The target is a bacterial baseplate J-like protein, or possibly one domain of it: MMRTCARSPIASSCKRPKITRYGIDATLFLYPGPEVAPILTEAKQRLQNYVLTMRRLGRSIRRSGIIAALTVEGVERVEVAQPAADIVLDKTQAGYCTGVNITPGRADD

The starting binder is a nanobody of 115 residues: QVQLQESGGGLVQAGGSLRLSCAVSGITVYDSSHYWYRQAPGKQRELVAIINRSGHIYYADSAKGRFTISRDNTKNTVYLQMDNLKPEDTAVYYCNADENFDSYWGQGTQVTVSS

Folding the sequences together gives this model.
Amino acid sequence: MMRTCARSPIASSCKRPKITRYGIDATLFLYPGPEVAPILTEAKQRLQNYVLTMRRLGRSIRRSGIIAALTVEGVERVEVAQPAADIVLDKTQAGYCTGVNITPGRADD
Amino acid sequence: QVQLQESGGGLVQAGGSLRLSCAVSGITVYDSSHYWYRQAPGKQRELVAIINRSGHIYYADSAKGRFTISRDNTKNTVYLQMDNLKPEDTAVYYCNADENFDSYWGQGTQVTVSS
């Protein structure tokens, strides 16, 4: 029992991971006509799945990943205001999403 | 514990106005996105309006130009001002709040618009 990680089977557990907090602020530009509520619900669910999947050591948060998660049927395009750049994380770091702001917009605006 | 309570519904003549209130406790209205939905008998629940955390607002086509969503941080309350009401606006109106991925709902308030 001489080392700080003697009881852990995983070497990375010898140190506390560094938590990098981030928020997501995005606009979904929707095609005309479709019901907004189902589109928004699906997009939020897929984003939640992405965020939880990426809550692991060494999982960088990519703006392209956020866009892909939010691009459900009925969405023409997604603009991501936050994070303003990819959040690059090494194996000692993990991301933690502290806030989500998803706003619908019209594609012809 | 988060609670949302709607009030301000009732019976009104066509062309009239009502103001719905959604009193919020347990979270701050400026830290959440807020929604008004409605559900008429025999119909699916539909989105009426959104005011997001940043203050951006969205209206469904059925509400645009007649309804106004707003919020008051001092009272921690979200409002829906409904003007020029029509019989097709008759429904139970629900307020809803998202804090991150947690979703909270009120019990609903009945709005009845007679012709």

Residues are numbered sequentially along each chain, not by an antibody scheme. All structures, and the binding effects judged from them, are computed rather than measured.

The site combines a helical surface of the target, including Val36, Lys44, Leu47, Gln48 and Val51, with a strand from Gly99 to Pro104 and the loop residue Arg106. The nanobody meets Lys44 with Tyr35 of CDR1 and Asp98 of CDR3, while its CDR2 lies against the strand. Further along CDR3, its Asn100 reaches the strand backbone and its Phe101 touches both helix and strand. Each variant is compared with the parent, the best design so far.

## Arginine 53 to asparagine

Grafting arginine 53 to asparagine onto the parent leaves its predicted grip on the target unchanged. This CDR2 residue hydrogen-bonds to target Asn101 through its backbone, and asparagine keeps a bond to the same partner, suggesting that the long, charged side chain is dispensable. Binder Asn100 loses its hydrogen bond to the backbone of target Gly99 at no evident cost. The parent is retained.

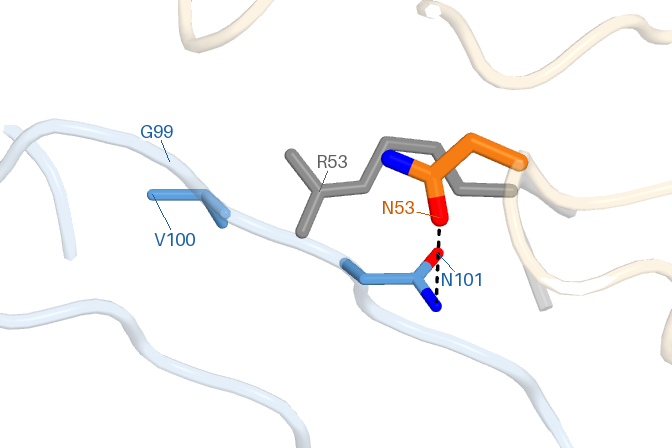
Arginine 53 to asparagine beside target Gly99, Val100 and Asn101, with the old side chain gray, the new one orange and target residues blue. These views use one predicted model apiece and draw its polar contacts as dashes; only those that persist from model to model count as bonds in the text.

## Asparagine 52 to aspartate

Asparagine 52 to aspartate, also in CDR2, is likely neutral for predicted binding. Asn52 rests against target Asn101 and hydrogen-bonds to Thr103, whereas aspartate touches and bonds to both. The bond from binder Asn100 again disappears. The extra polar contact may only repay the cost of stripping water from a carboxylate, and the edit is not kept.

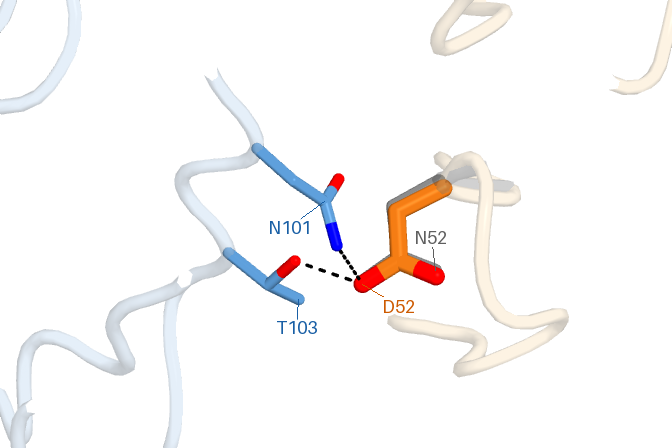
Asparagine 52 to aspartate, with target Asn101 and Thr103.

## Tyrosine 35 to serine

What tyrosine 35 to serine does to modelled binding is essentially nothing. Tyr35 lies against target Lys44 and hydrogen-bonds to it, while the short serine makes no lasting contact. Elsewhere, binder Tyr58 and Asn100 gain packing with target Gly105 and Gly99, respectively, but binder Arg53 and Asn100 lose their hydrogen bonds and Phe101 leaves target Val51. These shifts may offset one another. The parent stays.

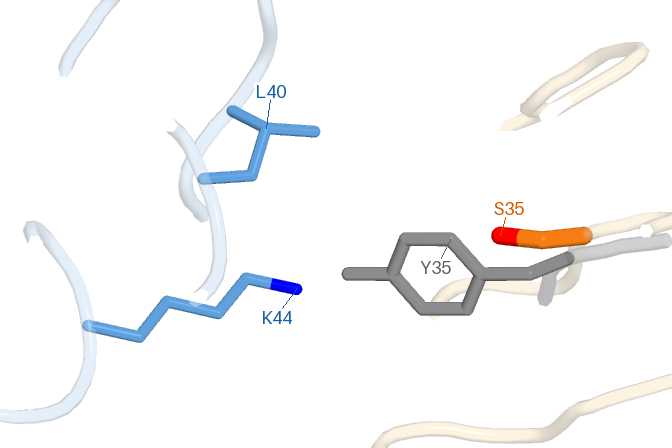
Tyrosine 35 to serine, with target Leu40 and Lys44.

## Aspartate 98 to isoleucine

For the aspartate 98 to isoleucine variant, predicted affinity declines sharply. A salt bridge from CDR3 to target Lys44 gives way to simple packing, and binder Asn100 loses its hydrogen bond. Since earlier variants tolerate that second loss, the likelier cause is that the lysine's positive charge now faces a hydrocarbon instead of an acid. Asp98 is retained.

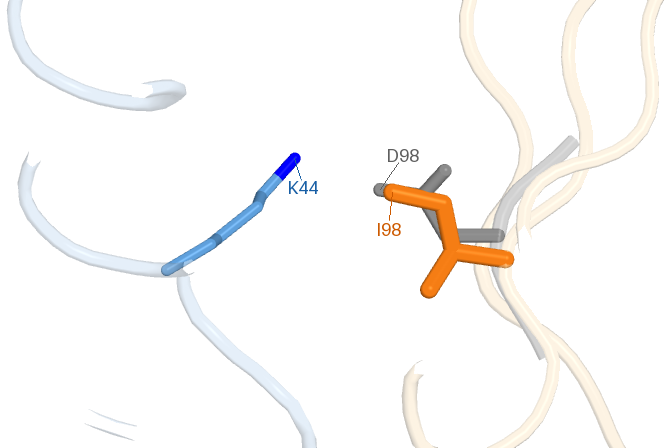
Aspartate 98 to isoleucine, with target Lys44.

## Serine 54 to asparagine

With serine 54 to asparagine, the modelled complex seems just as tightly bound. Ser54, in CDR2, only grazes target Asn101, and the longer amide reaches target Asp25 to form a hydrogen bond. Such a bond may gain little over those both groups can make with water. The edit is not carried forward.

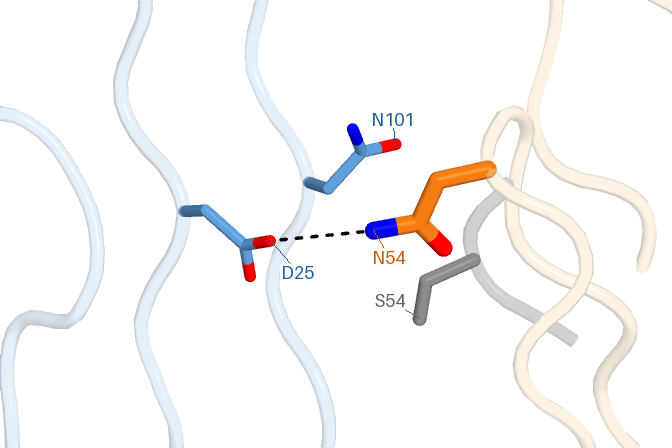
Serine 54 to asparagine, with target Asp25 and Asn101.

## Aspartate 98 to glutamate

Introducing aspartate 98 to glutamate leaves the parent's computed grip about the same. Glutamate preserves the salt bridge with target Lys44 and adds some packing against it. Set beside the isoleucine result, this suggests that charge matters more here than exact side-chain length. The parent is unchanged.

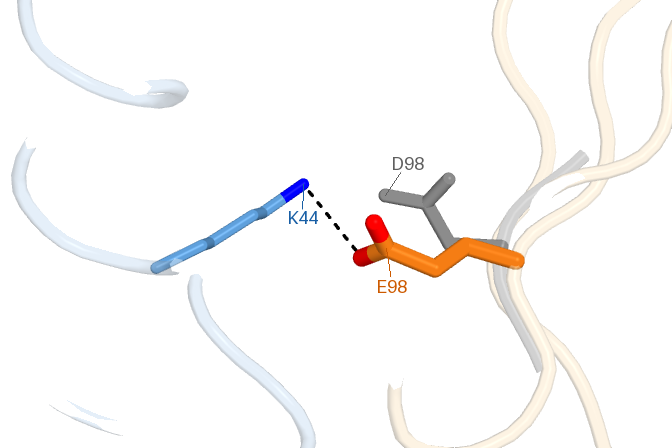
Aspartate 98 to glutamate, with target Lys44.

## Tyrosine 35 to tryptophan

Tyrosine 35 to tryptophan is likely a setback for predicted binding. The indole settles against target Leu40, giving up both the hydrogen bond and the packing with Lys44. Serine gives up those contacts without penalty, so the trouble more plausibly lies in accommodating the larger ring. Tyr35 stays.

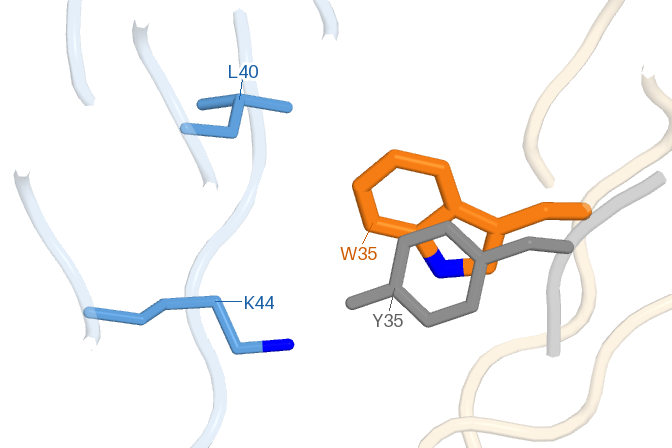
Tyrosine 35 to tryptophan, with target Leu40 and Lys44.

## Serine 33 to glycine

The effect of serine 33 to glycine, in CDR1, is to reduce modelled binding. Either residue merely brushes target Asn101, and the only bond lost, from binder Asn100 to target Gly99, also vanishes in neutral variants. The contacts therefore do not explain the result, although glycine may make the loop more flexible. The edit is discarded.

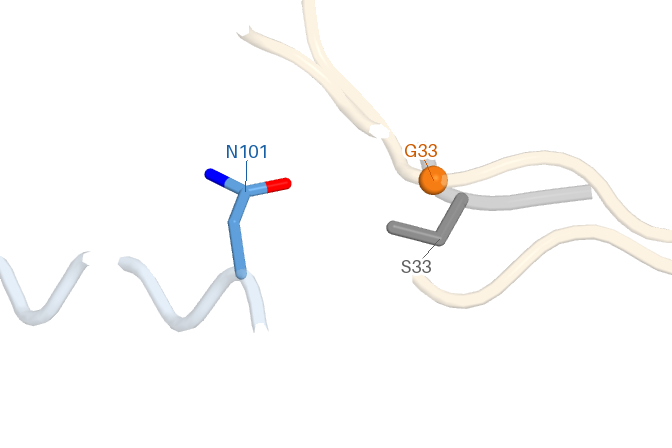
Serine 33 to glycine, with target Asn101.

## Isoleucine 50 to phenylalanine

For the isoleucine 50 to phenylalanine variant, expected affinity falls steeply. In the parent, this CDR2 residue sits against the ring of target Pro104, a compact nonpolar pairing. The variant cannot be placed reliably on the target, so its contacts are unknown; a rigid aromatic ring may simply be too large for the space. Ile50 is retained.

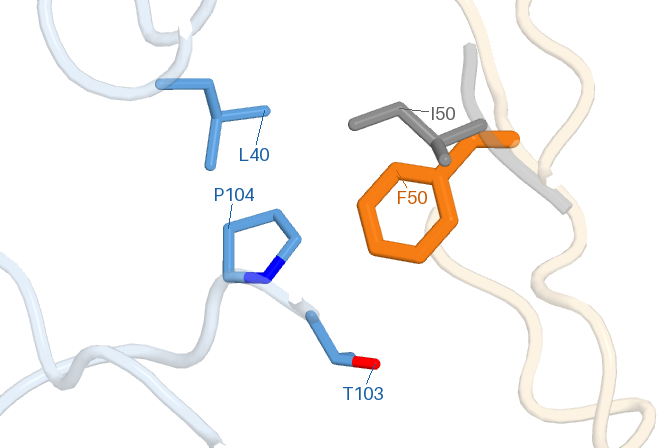
Isoleucine 50 to phenylalanine, with target Leu40, Thr103 and Pro104.

## Phenylalanine 101 to serine

With phenylalanine 101 to serine, the complex is predicted to be far more loosely bound. Binder Phe101 nestles among target Leu47, Gln48, Val51 and Val100, a largely hydrophobic pocket between helix and strand. No dependable binding arrangement emerges for the variant, consistent with a small polar side chain leaving that pocket unfilled. The parent stands.

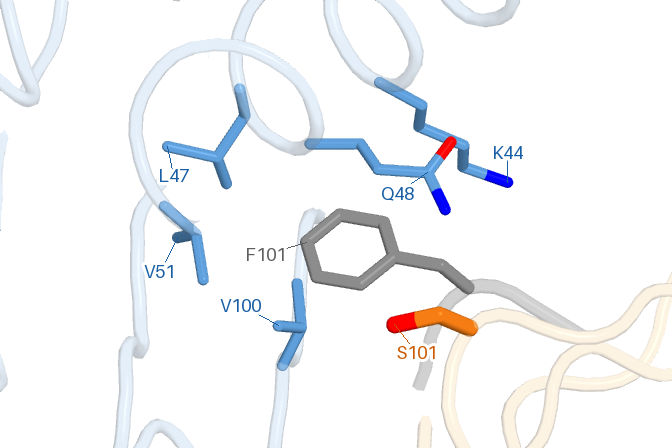
Phenylalanine 101 to serine, overlaid on the parent's pose, with target Lys44, Leu47, Gln48, Val51 and Val100.

## Asparagine 100 to leucine

Grafting asparagine 100 to leucine onto the parent improves its predicted grip. This CDR3 position exchanges its hydrogen bond to the backbone of target Gly99 for packing against Gly99 and Val100. The bond has already appeared expendable, and covering this stretch of strand with a nonpolar side chain is probably worth more. The variant becomes the parent.

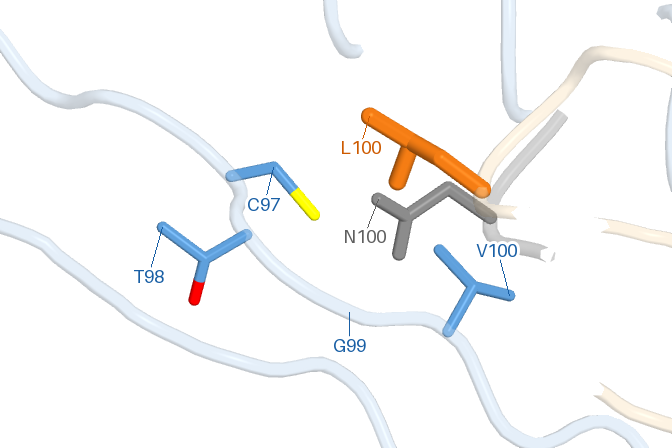
Asparagine 100 to leucine, with target Cys97, Thr98, Gly99 and Val100.

## Leucine 100 to isoleucine

Leucine 100 to isoleucine is predicted to be a setback. Isoleucine keeps contact with target Val100 but leaves Gly99, instead touching Gln48 on the helix and bonding to it through the binder backbone. The two side chains are equal in size and similarly hydrophobic, so branching nearer the backbone presumably fits the strand less well. Leu100 stays.

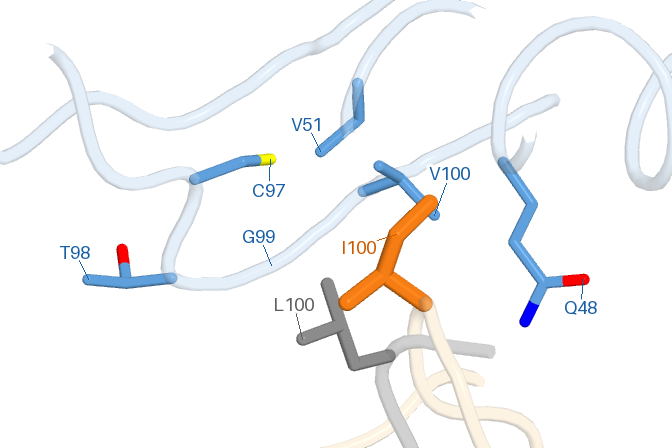
Leucine 100 to isoleucine, with target Gln48, Val51 and Cys97 through Val100.

## Aspartate 98 to glutamine

Relative to the parent, aspartate 98 to glutamine reduces computed binding. Glutamine touches target Lys44 and hydrogen-bonds to it but cannot form the salt bridge, and binder Tyr35 loses its packing with that lysine. Because the similarly shaped glutamate is tolerated in the earlier parent, the missing charge is the probable cause. The edit is dropped.

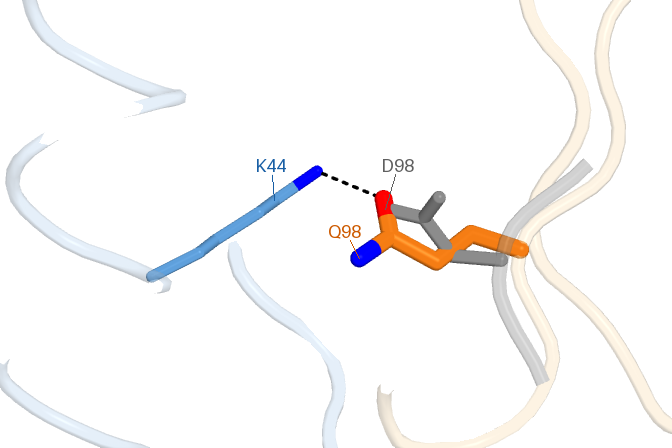
Aspartate 98 to glutamine, with target Lys44.

## Leucine 100 to tryptophan

For the leucine 100 to tryptophan variant, predicted affinity declines greatly. The indole lies against target Cys97 instead of Gly99 and Val100, and a backbone hydrogen bond that the parent makes from Tyr59 to target Arg106 is lost. That change elsewhere in the interface suggests that the bulky ring shifts how the nanobody sits. The parent is retained.

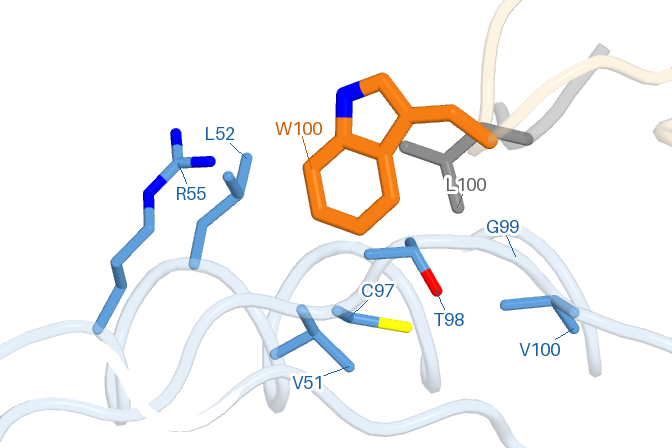
Leucine 100 to tryptophan, with target Val51, Leu52, Arg55 and Cys97 through Val100.

## Phenylalanine 101 to tyrosine

With phenylalanine 101 to tyrosine, the modelled complex seems more loosely bound. The residue trades its pocket contacts for hydrogen bonds to target Arg55 and the backbone of Cys97. Binder Leu100 also moves from target Gly99 toward Gln48, and binder Tyr35 loses its packing with target Lys44. The hydroxyl apparently draws the ring toward polar partners that do not repay the lost burial. Phe101 stays.

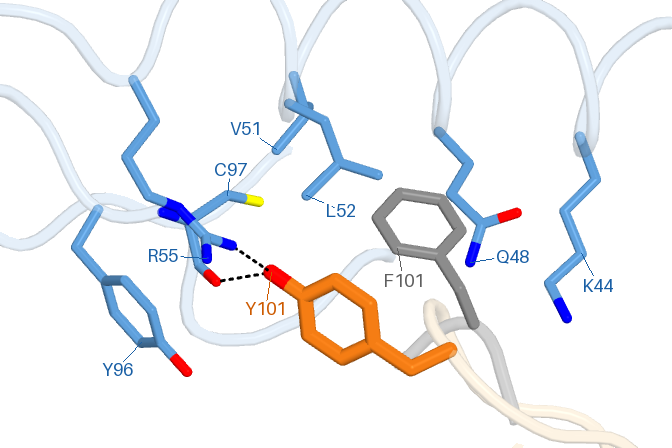
Phenylalanine 101 to tyrosine, with target residues including Gln48, Val51, Arg55 and Cys97.

## Tyrosine 35 to glutamate

Introducing tyrosine 35 to glutamate greatly loosens the parent's predicted grip. Glutamate replaces the tyrosine's hydrogen bond and packing with a salt bridge to target Lys44, which looks favorable and does not explain the decline. One possibility is that a second acid is costly to bury where binder Asp98 already pairs with the lysine. The edit is not kept.

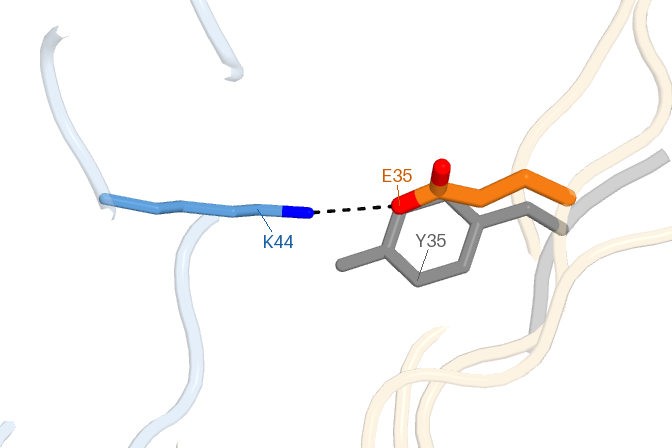
Tyrosine 35 to glutamate, with target Lys44.

## Phenylalanine 101 to glutamate

What phenylalanine 101 to glutamate does to modelled binding is reduce it severely. Glutamate abandons the pocket to touch target Leu52 and form a salt bridge with Arg55. Binder Leu100 again shifts from target Gly99 to Gln48, binder His56 meets target Thr103, and binder Tyr59 loses its bond to target Arg106. As with tyrosine, new polar contacts seem a poor substitute for filling the pocket. The parent stands.

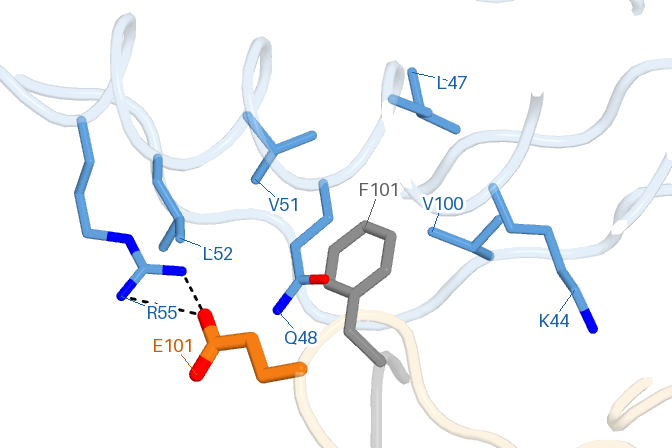
Phenylalanine 101 to glutamate, with target residues including Leu47, Val51, Leu52, Arg55 and Val100.

## Serine 33 to glutamine

For the serine 33 to glutamine variant, predicted affinity improves. Serine scarcely reaches target Val100 and Asn101, whereas glutamine hydrogen-bonds to the backbone of target Ile102. Its length probably lets CDR1 engage a strand backbone group that serine and glycine cannot reach, outweighing the loss of packing between binder Tyr35 and target Lys44. The edit is carried forward.

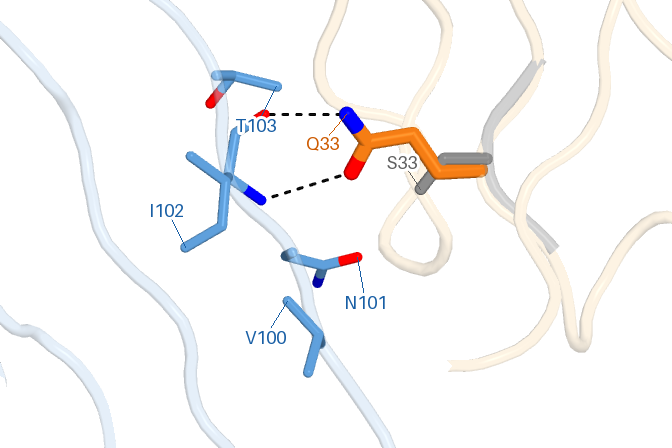
Serine 33 to glutamine, with target Val100, Asn101, Ile102 and Thr103.

## The resulting design and the target's preferences

The best design combines asparagine 100 to leucine with serine 33 to glutamine. Its interface is modelled with confidence, and it is predicted to bind far better than the starting nanobody.

Its sequence is: QVQLQESGGGLVQAGGSLRLSCAVSGITVYDSQHYWYRQAPGKQRELVAIINRSGHIYYADSAKGRFTISRDNTKNTVYLQMDNLKPEDTAVYYCNADELFDSYWGQGTQVTVSS

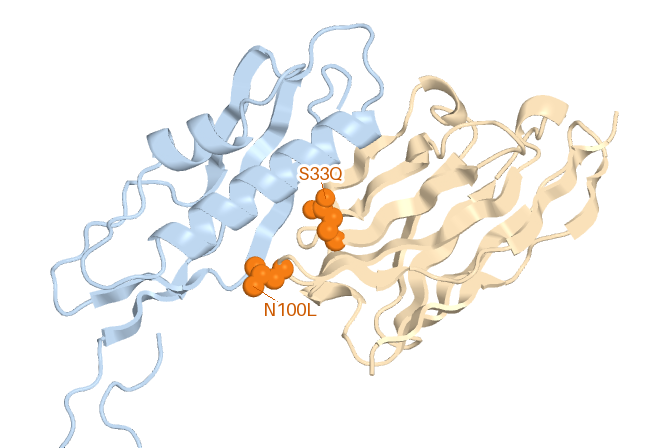
The whole final complex, with the target pale blue, the binder pale orange and the edited side chains, Gln33 and Leu100, as orange spheres.

The predictions favor an interface anchored by CDR3: phenylalanine at binder position 101 for the hydrophobic pocket, either acidic residue at 98 for target Lys44, and leucine at 100 to cover the strand around target Gly99. Outside CDR3, they favor glutamine at binder position 33 to reach the strand backbone, and isoleucine over phenylalanine at 50, against target Pro104. Binder positions 52, 53 and 54 accept the polar replacements tried without benefit, and 35 accepts serine as well as tyrosine.

The same predictions argue against larger aromatic side chains at binder positions 35, 50 and 100, isoleucine at 100, glycine at 33, an uncharged residue at 98, an acid at 35 and polar groups at 101. On this target, an added hydrogen bond or salt bridge is not expected to help if it comes at the price of well-fitted nonpolar packing.